The starting design is a 124-residue nanobody set against an isomerase from Sphaerotilaceae.

Target sequence: MHTSAHDPGQAQHVARLIHFFETLNPGQLQGLAQVYTADCRFKDPFHEVQGLERIAQVYRRMYEVLLEPRFKLAQVVCEGRNCFMTWDFLFRFKRDPATPQTVHGASHLQFDDEGRICMHRDYWDTAEELYEKLPLVGGLMRWLKKRVMT

Starting nanobody: QVQLQESGGGLVQAGESLRLSCAASGGTSSIYLMGWFRQAPGKEREFVASILTRVIYTYAMDFVKGRFTISRDNSKNTLYLQMNSLKPEDTAVYYCAADSPSYYYNPRETYDYWGQGTQVTVSS

Modelled complex:
């Protein structure tokens, strides 16, 4: 029951999580209970859900709509039961499979007493990282940003 | 099979500095965590500091805070421990250790691979 910034076991927990997220695949989704609490709250720009099955659906949908989606973690800062990670999310659109895409983002993770994630929130700029990359939506986003900045 | 080889130990006077090295070889792409431990005569082995290999993250125990710095050269698969302002109580055998992650939660703090150790002796 050790999940503090001064706990030597915290680094092993973080290493396990990095491995889990960087090697995540559809076959590993039944193993989410090893990483998340049963009632974990999960939020990203498109979803706000609670519970393992709903979190699994978020990940499953990712694999259904994108080609070769994967995470590459970069920096981790932890204090107490909180951990902040930055990452690159790499994928390709099915409509344009020859063009690699990168979304830059961050996650706030909060751990329970046993080192499992009880809260997970992703942050990334959907306008810059996604909407501006779409042909029609990109034009609209650039137009809106121009109005806001002036 | 991951193999770890420590070097850089020796005899120094209190207040001096020493840099330990640990060369890692064999299957090192599976290593996500490395660290230093030490064991003084008659005492249990204790954790000193750790570093993650795939992200920017380090951690060190309070008793060495500000004096010891852990670092790694990814291009050479080499782990370092810079020990400054050494005290006689830092006298110990220092061990390099490395750990491969598992998908399953494991609350134990035991690392998978260990080096042979290098002696550090700090005289008054």
């Amino acid at each position: 029951m050790h999940t503090s910034a001064h706990d030597p076991g915290q680094a092993q927990h973080v290493a396990r999580l990095i491995h889990f997220f960087e090697t995540l695949n559809p076959g590993q989704l039944q193993g989410l209970a090893q990483v998340y609490t049963a009632d974990c709250r999960f939020k990203d720009p498109f979803h706000e859900v609670q519970g393992l099955e709903r979190i699994a659906q978020v990940y499953r949908r990712m694999y259904e709509v994108l080609l070769e989606p994967r995470f590459k973690l970069a920096q981790v800062v932890c204090e107490g039961r909180n951990c902040f990670m930055t990452w690159d999310f790499l994928f390709r659109f099915k409509r344009d499979p020859a063009t690699p895409q990168t979304v830059h983002g961050a996650s706030h993770l909060q751990f329970d007493d046993e080192g499992r994630i009880c809260m997970h929130r992703d942050y990334w700029d959907t306008a810059e990282e996604l909407y501006e990359k779409l042909p029609l939506v990109g034009g609209l986003m650039r137009w809106l940003k121009k109005r806001v900045m002036t | 099979q991951v193999q770890l080889q420590e070097s850089g130990g020796g005899l120094v006077q209190a207040g001096e500095s020493l840099r330990l090295s640990c060369a890692a070889s064999g299957g090192t792409s599976s290593i996500y965590l490395m660290g230093w431990f030490r064991q003084a005569p008659g005492k249990e082995r204790e954790f000193v500091a750790s570093i993650l290999t795939r992200v920017i993250y380090t951690y060190a125990m309070d008793f060495v805070k500000g004096r010891f710095t852990i670092s790694r050269d990814n291009s050479k698969n080499t782990l370092y421990l810079q020990m400054n302002s050494l005290k006689p109580e830092d006298t110990a055998v220092y061990y390099c250790a490395a750990d491969s992650p598992s998908y399953y939660y494991n609350p134990r703090e035991t690392y998978d691979y260990w080096g042979q150790g290098t002696q550090v002796t700090v005289s008054s």

Residues are numbered sequentially along each chain, not by an antibody scheme. The nanobody's CDR1 and CDR3 loops sit on the target's first helix, around Q12 to H19, while CDR2 reaches the target strand from K72 to E79.

Every structure and every change in binding here is computed, not measured. Each step makes replacements in the template, the best nanobody so far.

## Step 1: A hydroxyl in CDR3

Problem: Y105 rests on target H13, R16, E114 and G115, and hydrogen-bonds to the E114 backbone. What's the verdict on Y to F at position 105?

Solution: Neutral. Predicted binding is about the same, so the template stays. F105 keeps target H13 and R16 and trades the others for Q34, suggesting that the hydroxyl is dispensable.

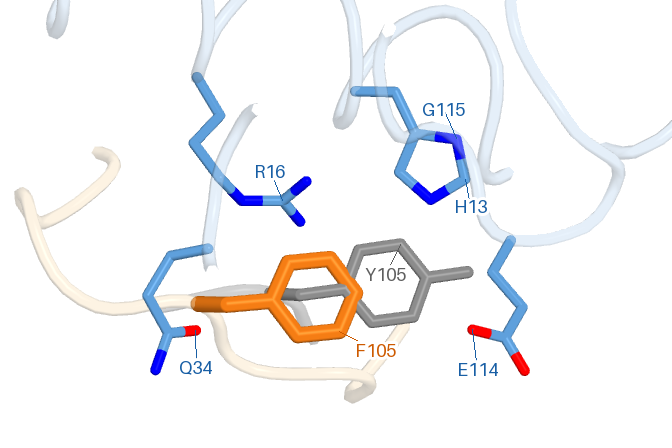
Y to F at position 105 near target H13, R16 and E114, with the old side chain gray, the new one orange and target residues blue. Only one of the repeated predictions is pictured each time, with dashes for its possible hydrogen bonds; only those that persist from model to model count as bonds in the text.

## Step 2: Across CDR2 and CDR3

Problem: We change V to I at position 55, P to Q at 101, Y to P at 103 and Y to M at 111. The old residues touch, respectively, target I18 and the strand; H19; H19, F20 and Q28; and Q12. Keep or toss?

Solution: Toss; predicted binding is far worse. No reliable pose emerges, so contacts cannot identify a culprit.

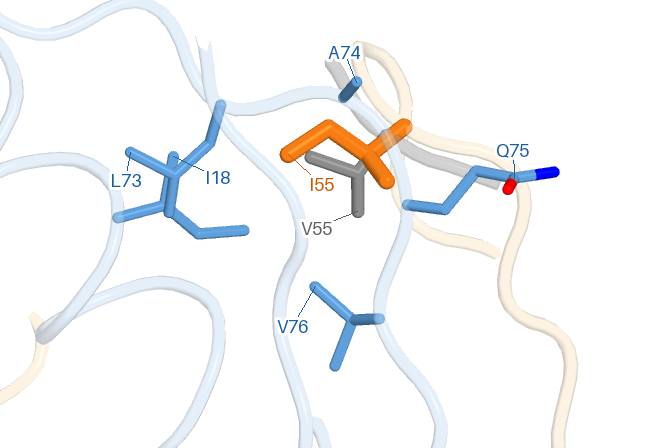
V to I at position 55, overlaid on the earlier pose near target I18, L73 and V76.

## Step 3: The CDR3 tyrosines

Problem: Y103, Y104, Y105 and Y111 touch target Q28, Q34, R16 and Q12, respectively. Any binding penalty from Y to Q at positions 103 and 111, Y to W at 104 and Y to R at 105?

Solution: Yes, a large predicted penalty, with no dependable placement. Exchanging several rings for flexible polar chains may cost too much packing.

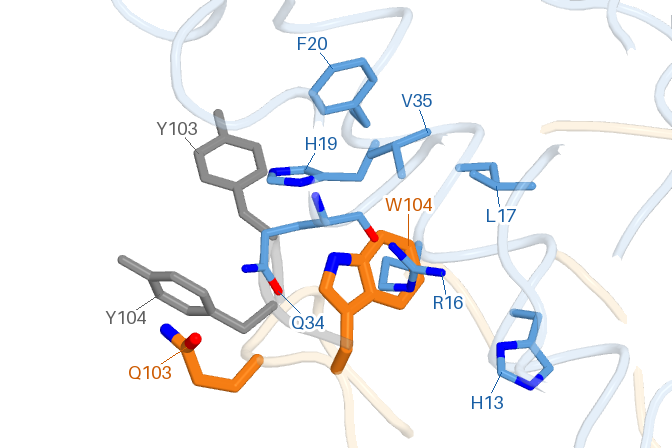
Y to Q at position 103 and Y to W at 104, superposed on the earlier pose near target R16, F20 and Q34.

## Step 4: Serines and leucines

Problem: We change R to S at position 54, S to L at 102, Y to L at 103 and Y to S at 111. R54 forms a salt bridge with target E22, S102 grazes R16, and the tyrosines touch F20 and Q12, respectively. Is this affinity-enhancing, affinity-reducing or neutral?

Solution: Strongly affinity-reducing in the prediction, and the pose is uncertain. As in steps 2 and 3, the rings at 103 and 111 both go, a possible common cause.

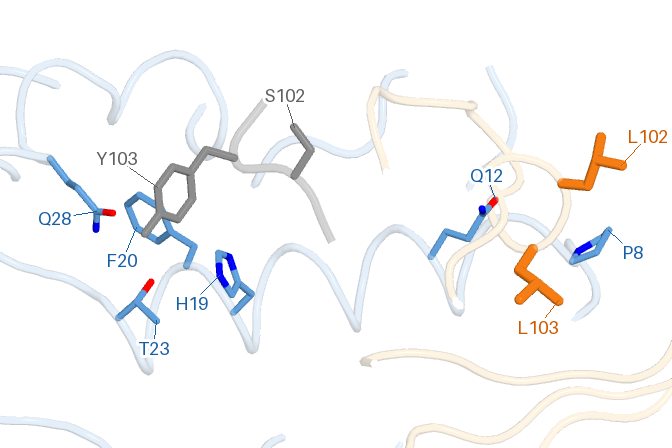
S to L at position 102 and Y to L at 103, overlaid on the earlier pose near target H19, F20 and Q28.

## Step 5: The base of CDR3

Problem: D99 hydrogen-bonds to target Q12. Is D to F at position 99 worth pursuing?

Solution: Yes, it is predicted to bind far better and becomes the template. F99 lies against target A15 and R16, and binder L33 now reaches A15 too. Alanine's methyl and arginine's hydrocarbon stem probably suit a ring better than a carboxylate, which is costly to bury.

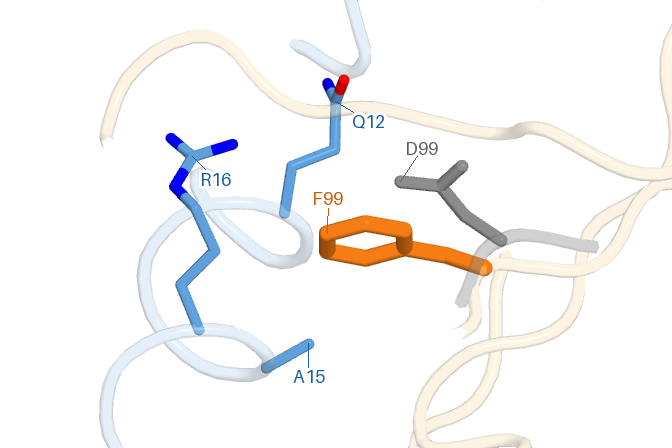
D to F at position 99 beside target Q12, A15 and R16.

## Step 6: CDR1 and CDR3

Problem: Y32 touches target I18 and H19, L33 covers A11, Q12 and A15, Y105 now spans R16 to V35, and R108 brushes R16. What's the verdict on Y to W at position 32, L to V at 33, Y to G at 105 and R to G at 108?

Solution: Unfavourable, with much weaker predicted binding. W32 adds target A15, but V33 keeps only A11 and the glycines touch little. Lost packing and a floppier loop may both contribute.

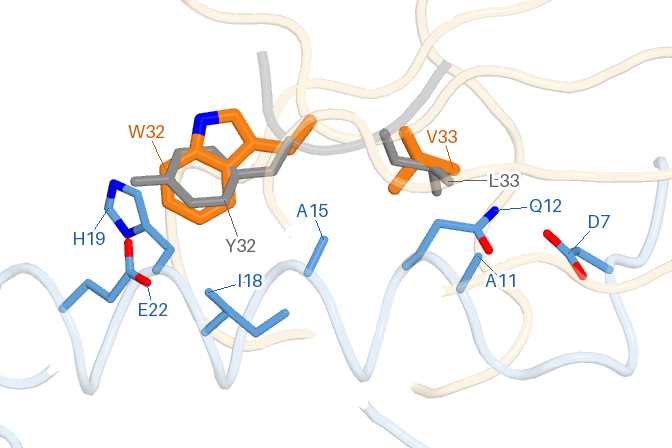
Y to W at position 32 and L to V at 33 near target A11, A15 and I18.

## Step 7: Moving a proline

Problem: We change P to L at position 101, Y to P at 103, Y to F at 105 and T to S at 110. The old residues meet, respectively, target H19; N25 and Q28; R16, F20 and their surroundings; and Q12. Keep or toss?

Solution: Toss; modelled binding falls sharply. L101 gains target A15 and R16, but P103 loses steady contact, F105 covers less and S110 drops the hydrogen bond to Q12. The loop seems to lose much of its grip.

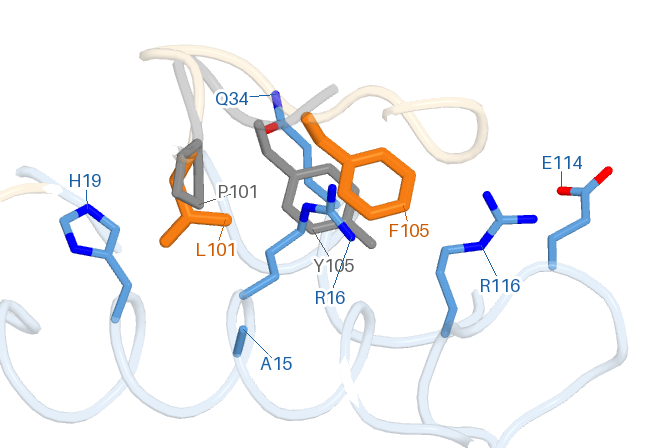
P to L at position 101 and Y to F at 105 near target A15, R16 and H19, with the old binder overlaid on the new pose.

## Step 8: Ring for ring

Problem: Y103 hydrogen-bonds to target N25 and Q28, Y105 covers R16 and F20, and Y111 touches Q12. Any penalty from Y to F at positions 103 and 105 with Y to W at 111?

Solution: None predicted, and no bonus, so the template stays. The pose shifts: F103 meets target F20, T23, L24 and Q28, F105 holds R16, and W111 keeps Q12. The rings appear to matter more than their hydroxyls.

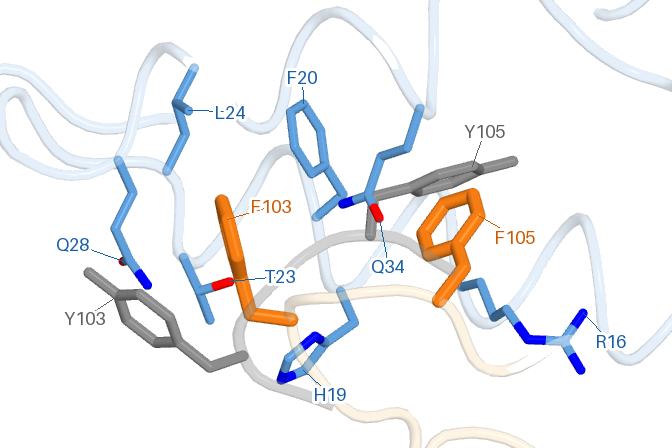
Y to F at positions 103 and 105 near target R16, F20 and Q28.

## Step 9: Along the helix

Problem: L52 touches target V14 and A15, Y104 touches Q28, and Y111 touches Q12. How should we classify L to F at position 52, Y to P at 104 and Y to F at 111 together?

Solution: Affinity-enhancing, as predicted binding improves; this becomes the template. F52 adds target A11 and I18, P104 only skims Q34, and F111 keeps Q12. The pose shifts, and binder T58 gains a backbone hydrogen bond to target V76. Fuller coverage of the hydrophobic helix face is a plausible reason, though no replacement is isolated.

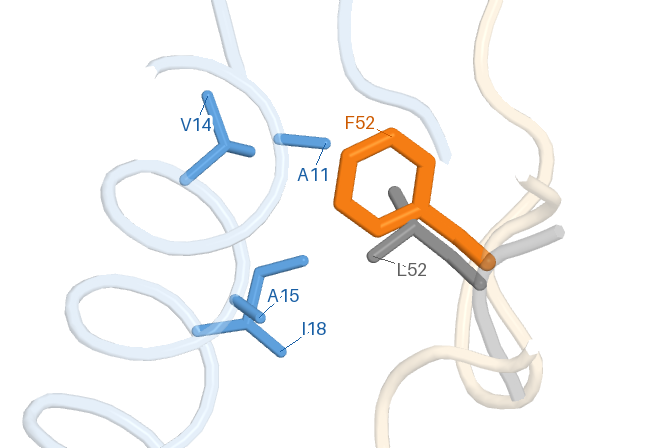
L to F at position 52 against target A11, V14, A15 and I18.

## Step 10: Rearranging rings

Problem: F99 covers target Q12, A15 and R16, S102 grazes H19, and Y105 hydrogen-bonds to H19, F20 and Q34. Is F to V at position 99, with S to F at 102 and Y to F at 105, worth pursuing?

Solution: No, it is predicted to bind far worse, without a trustworthy pose. Shrinking residue 99 may undo the gain from step 5, though the other replacements could contribute.

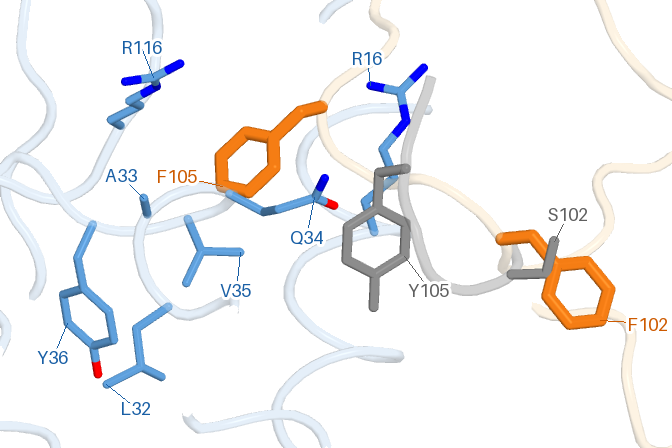
S to F at position 102 and Y to F at 105, overlaid on the earlier pose near target R16, Q34 and V35.

## Step 11: Reworking CDR3

Problem: We change F to M at position 99, Y to P at 103, P to D at 104 and Y to F at 105. F99 and Y105 share target R16, Y103 contacts Q28, G31 and Q34, and P104 skims Q34. What's the verdict?

Solution: Very unfavourable for predicted binding, and no convincing pose results. The missing rings at 99 and 103 are suspects, but blame cannot be assigned.

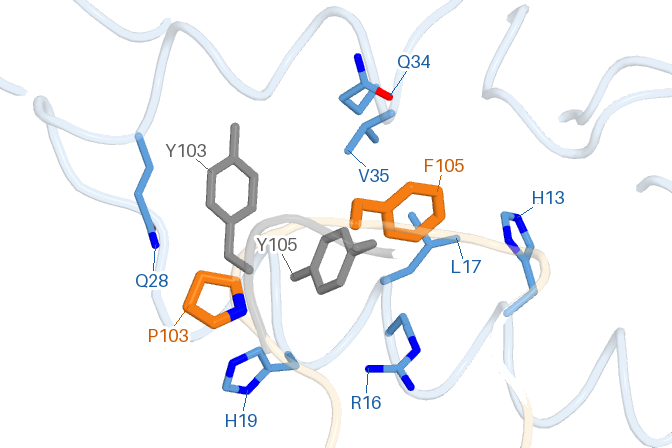
Y to P at position 103 and Y to F at 105 near target R16, Q28 and Q34.

## Step 12: A larger ring

Problem: Y105 lies against target R16, H19, F20 and V35. Y to W at position 105: keep or toss?

Solution: Either. Predicted binding is essentially unaffected, and the template stays. W105 gives up target H19 and F20 while gaining H13 and L17, apparently an even trade.

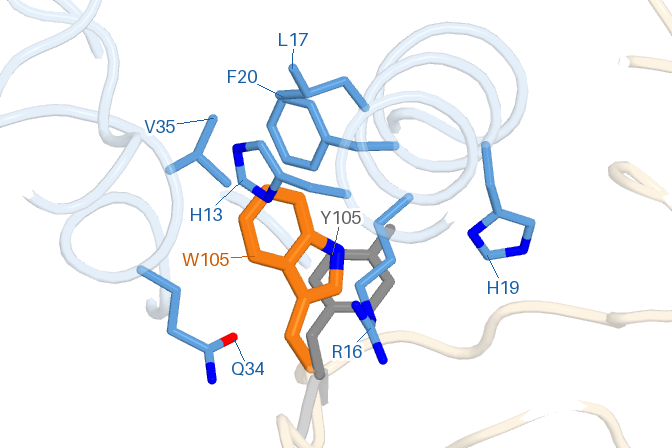
Y to W at position 105 among target H13, R16, L17 and V35.

## Step 13: Smaller side chains

Problem: We change F to L at position 52, Y to S at 103, P to G at 104 and F to Y at 111. The old residues touch, respectively, target A11 to I18; Q28 and Q34; Q34, lightly; and Q12. Any penalty?

Solution: Yes, a predicted penalty. L52 loses target A11 and S103 only brushes H19, while G104 hydrogen-bonds to H19 and Y111 keeps Q12. Reduced packing is a likely cause.

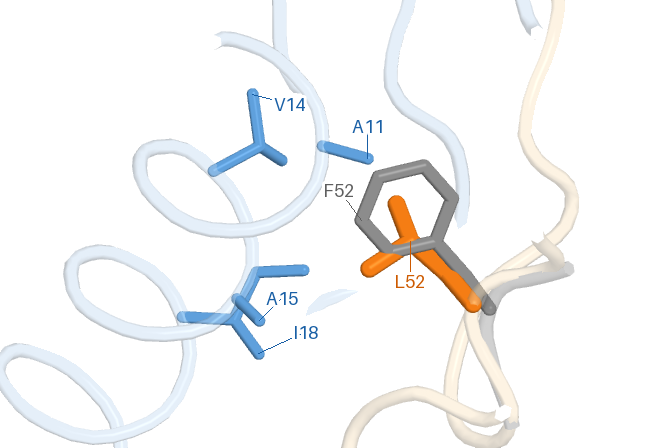
F to L at position 52 beside target A11, V14, A15 and I18.

## Step 14: Charges in CDR3

Problem: F52, Y103 and F111 sit as before, and E109 forms a salt bridge with target R16. How should we classify F to L at position 52, Y to R at 103, E to D at 109 and F to Y at 111?

Solution: Affinity-reducing, according to the prediction. L52 again loses target A11, R103 hardly reaches H19, and D109 lacks the salt bridge. Both this step and step 13 reverse part of step 9 and remove the ring at 103, so the causes are entangled.

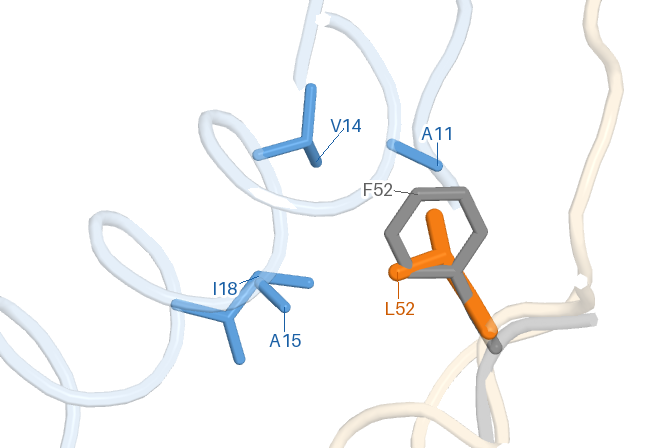
F to L at position 52 near target A11, V14, A15 and I18.

## Step 15: Loop flexibility

Problem: N106 makes only glancing contact with target R16. Is N to G at position 106 worth pursuing?

Solution: Not for binding, which is predicted to be about unchanged; the template stays. The G106 backbone hydrogen-bonds to target R16, while binder E109 loses its salt bridge. The asparagine side chain seems to contribute little.

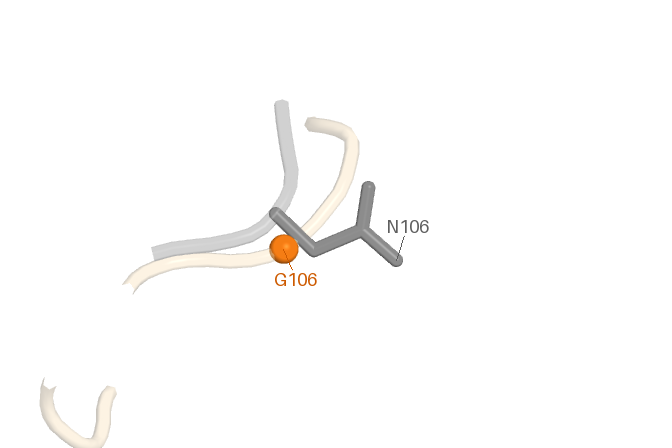
N to G at position 106, with no target residue close enough to draw.

## Step 16: A charge in CDR2

Problem: R54 pairs with target E22 but lies near the like-charged K72. What's the verdict on R to K at position 54?

Solution: Neutral in the prediction, leaving the template in place. K54 only grazes target I18, E22 and L73, so the salt bridge appears to be worth little, perhaps because of K72.

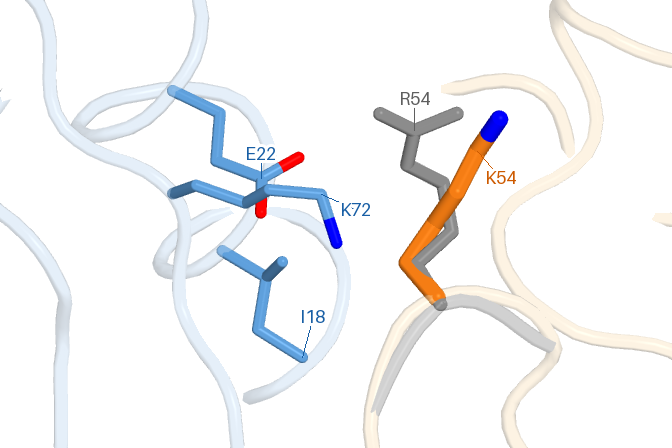
R to K at position 54 near target I18, E22 and K72.

## Step 17: Between helix and strand

Problem: V55 nestles against target I18, L73, A74 and V76. V to F at position 55: keep or toss?

Solution: Toss; predicted binding worsens. F55 adds target Q75, but binder I56 loses its backbone hydrogen bonds to A74 and V76. The ring probably wedges the paired backbones apart.

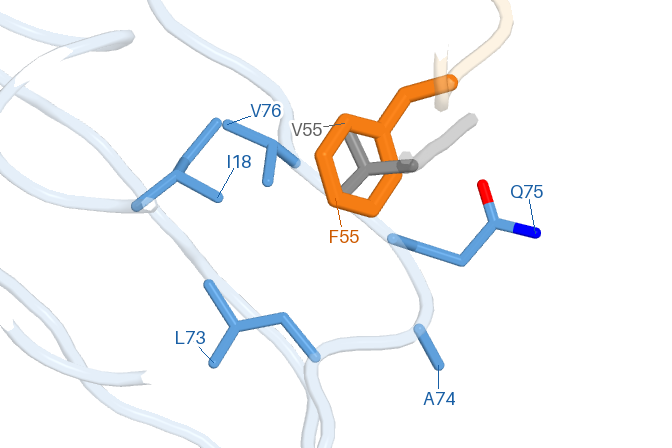
V to F at position 55 against target I18, L73, A74 and V76.

## Step 18: Strand and helix together

Problem: We change I to D at position 56, Y to K at 59, Y to W at 105 and E to L at 109. I56 pairs with the target backbone at A74 and V76, Y59 touches A5 and H6, Y105 covers R16 to F20, and E109 bonds to Q12 and R16. Any penalty?

Solution: None; it's a predicted bonus, and this becomes the template. D56 preserves the backbone pairing, K59 meets target V77 and forms a salt bridge with E79, W105 sits as in step 12, and L109 lies on G9, Q12 and R16. Since W105 alone is neutral, the new charge pair and leucine packing are plausible sources, though neither is isolated.

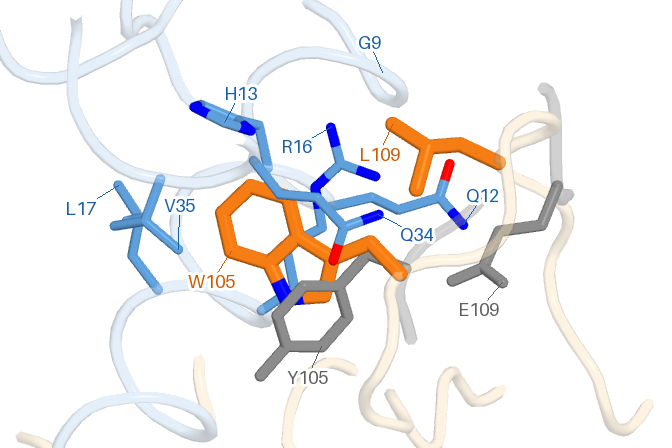
Y to W at position 105 and E to L at 109 near target Q12, H13 and R16.

## What this target wants

The best design comes from step 18 and also carries the replacements from steps 5 and 9. It is predicted to bind far better than the start, with a confidently modelled interface.

Final nanobody: QVQLQESGGGLVQAGESLRLSCAASGGTSSIYLMGWFRQAPGKEREFVASIFTRVDYTKAMDFVKGRFTISRDNSKNTLYLQMNSLKPEDTAVYYCAAFSPSYPWNPRLTFDYWGQGTQVTVSS

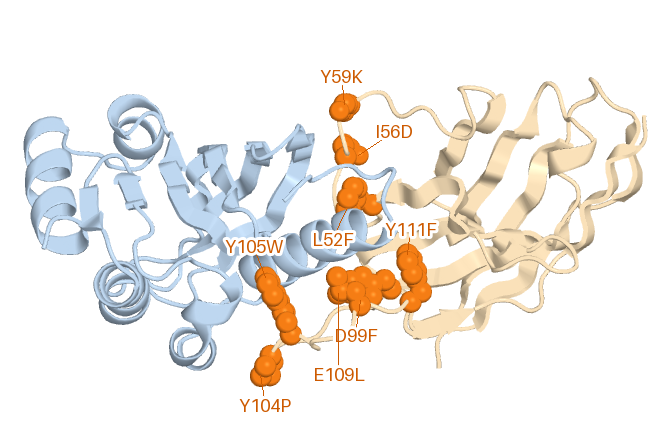
The final complex, with the target pale blue, the binder pale orange and side chains that differ from the start as orange spheres.

The predictions favor hydrophobic cover for the target's first helix. The clearest case is binder F99 over target A15. F52 across target A11, V14, A15 and I18, and L109 near Q12, fit the same picture, though both arrive with other replacements.

They also favor aromatic rings at binder positions 103, 105 and 111, where the exact ring matters less. Every variant without a ring at 103 fares worse, although each has other changes too.

Along the target strand, they favor a compact valine at binder position 55, intact backbone pairing at 56 and 58, and possibly a positive charge at 59 facing target E79. Positions 54 and 106 tolerate the replacements tried alone. The things to avoid are bulk at 55, a return to aspartate at 99, and stripping the rings from CDR3.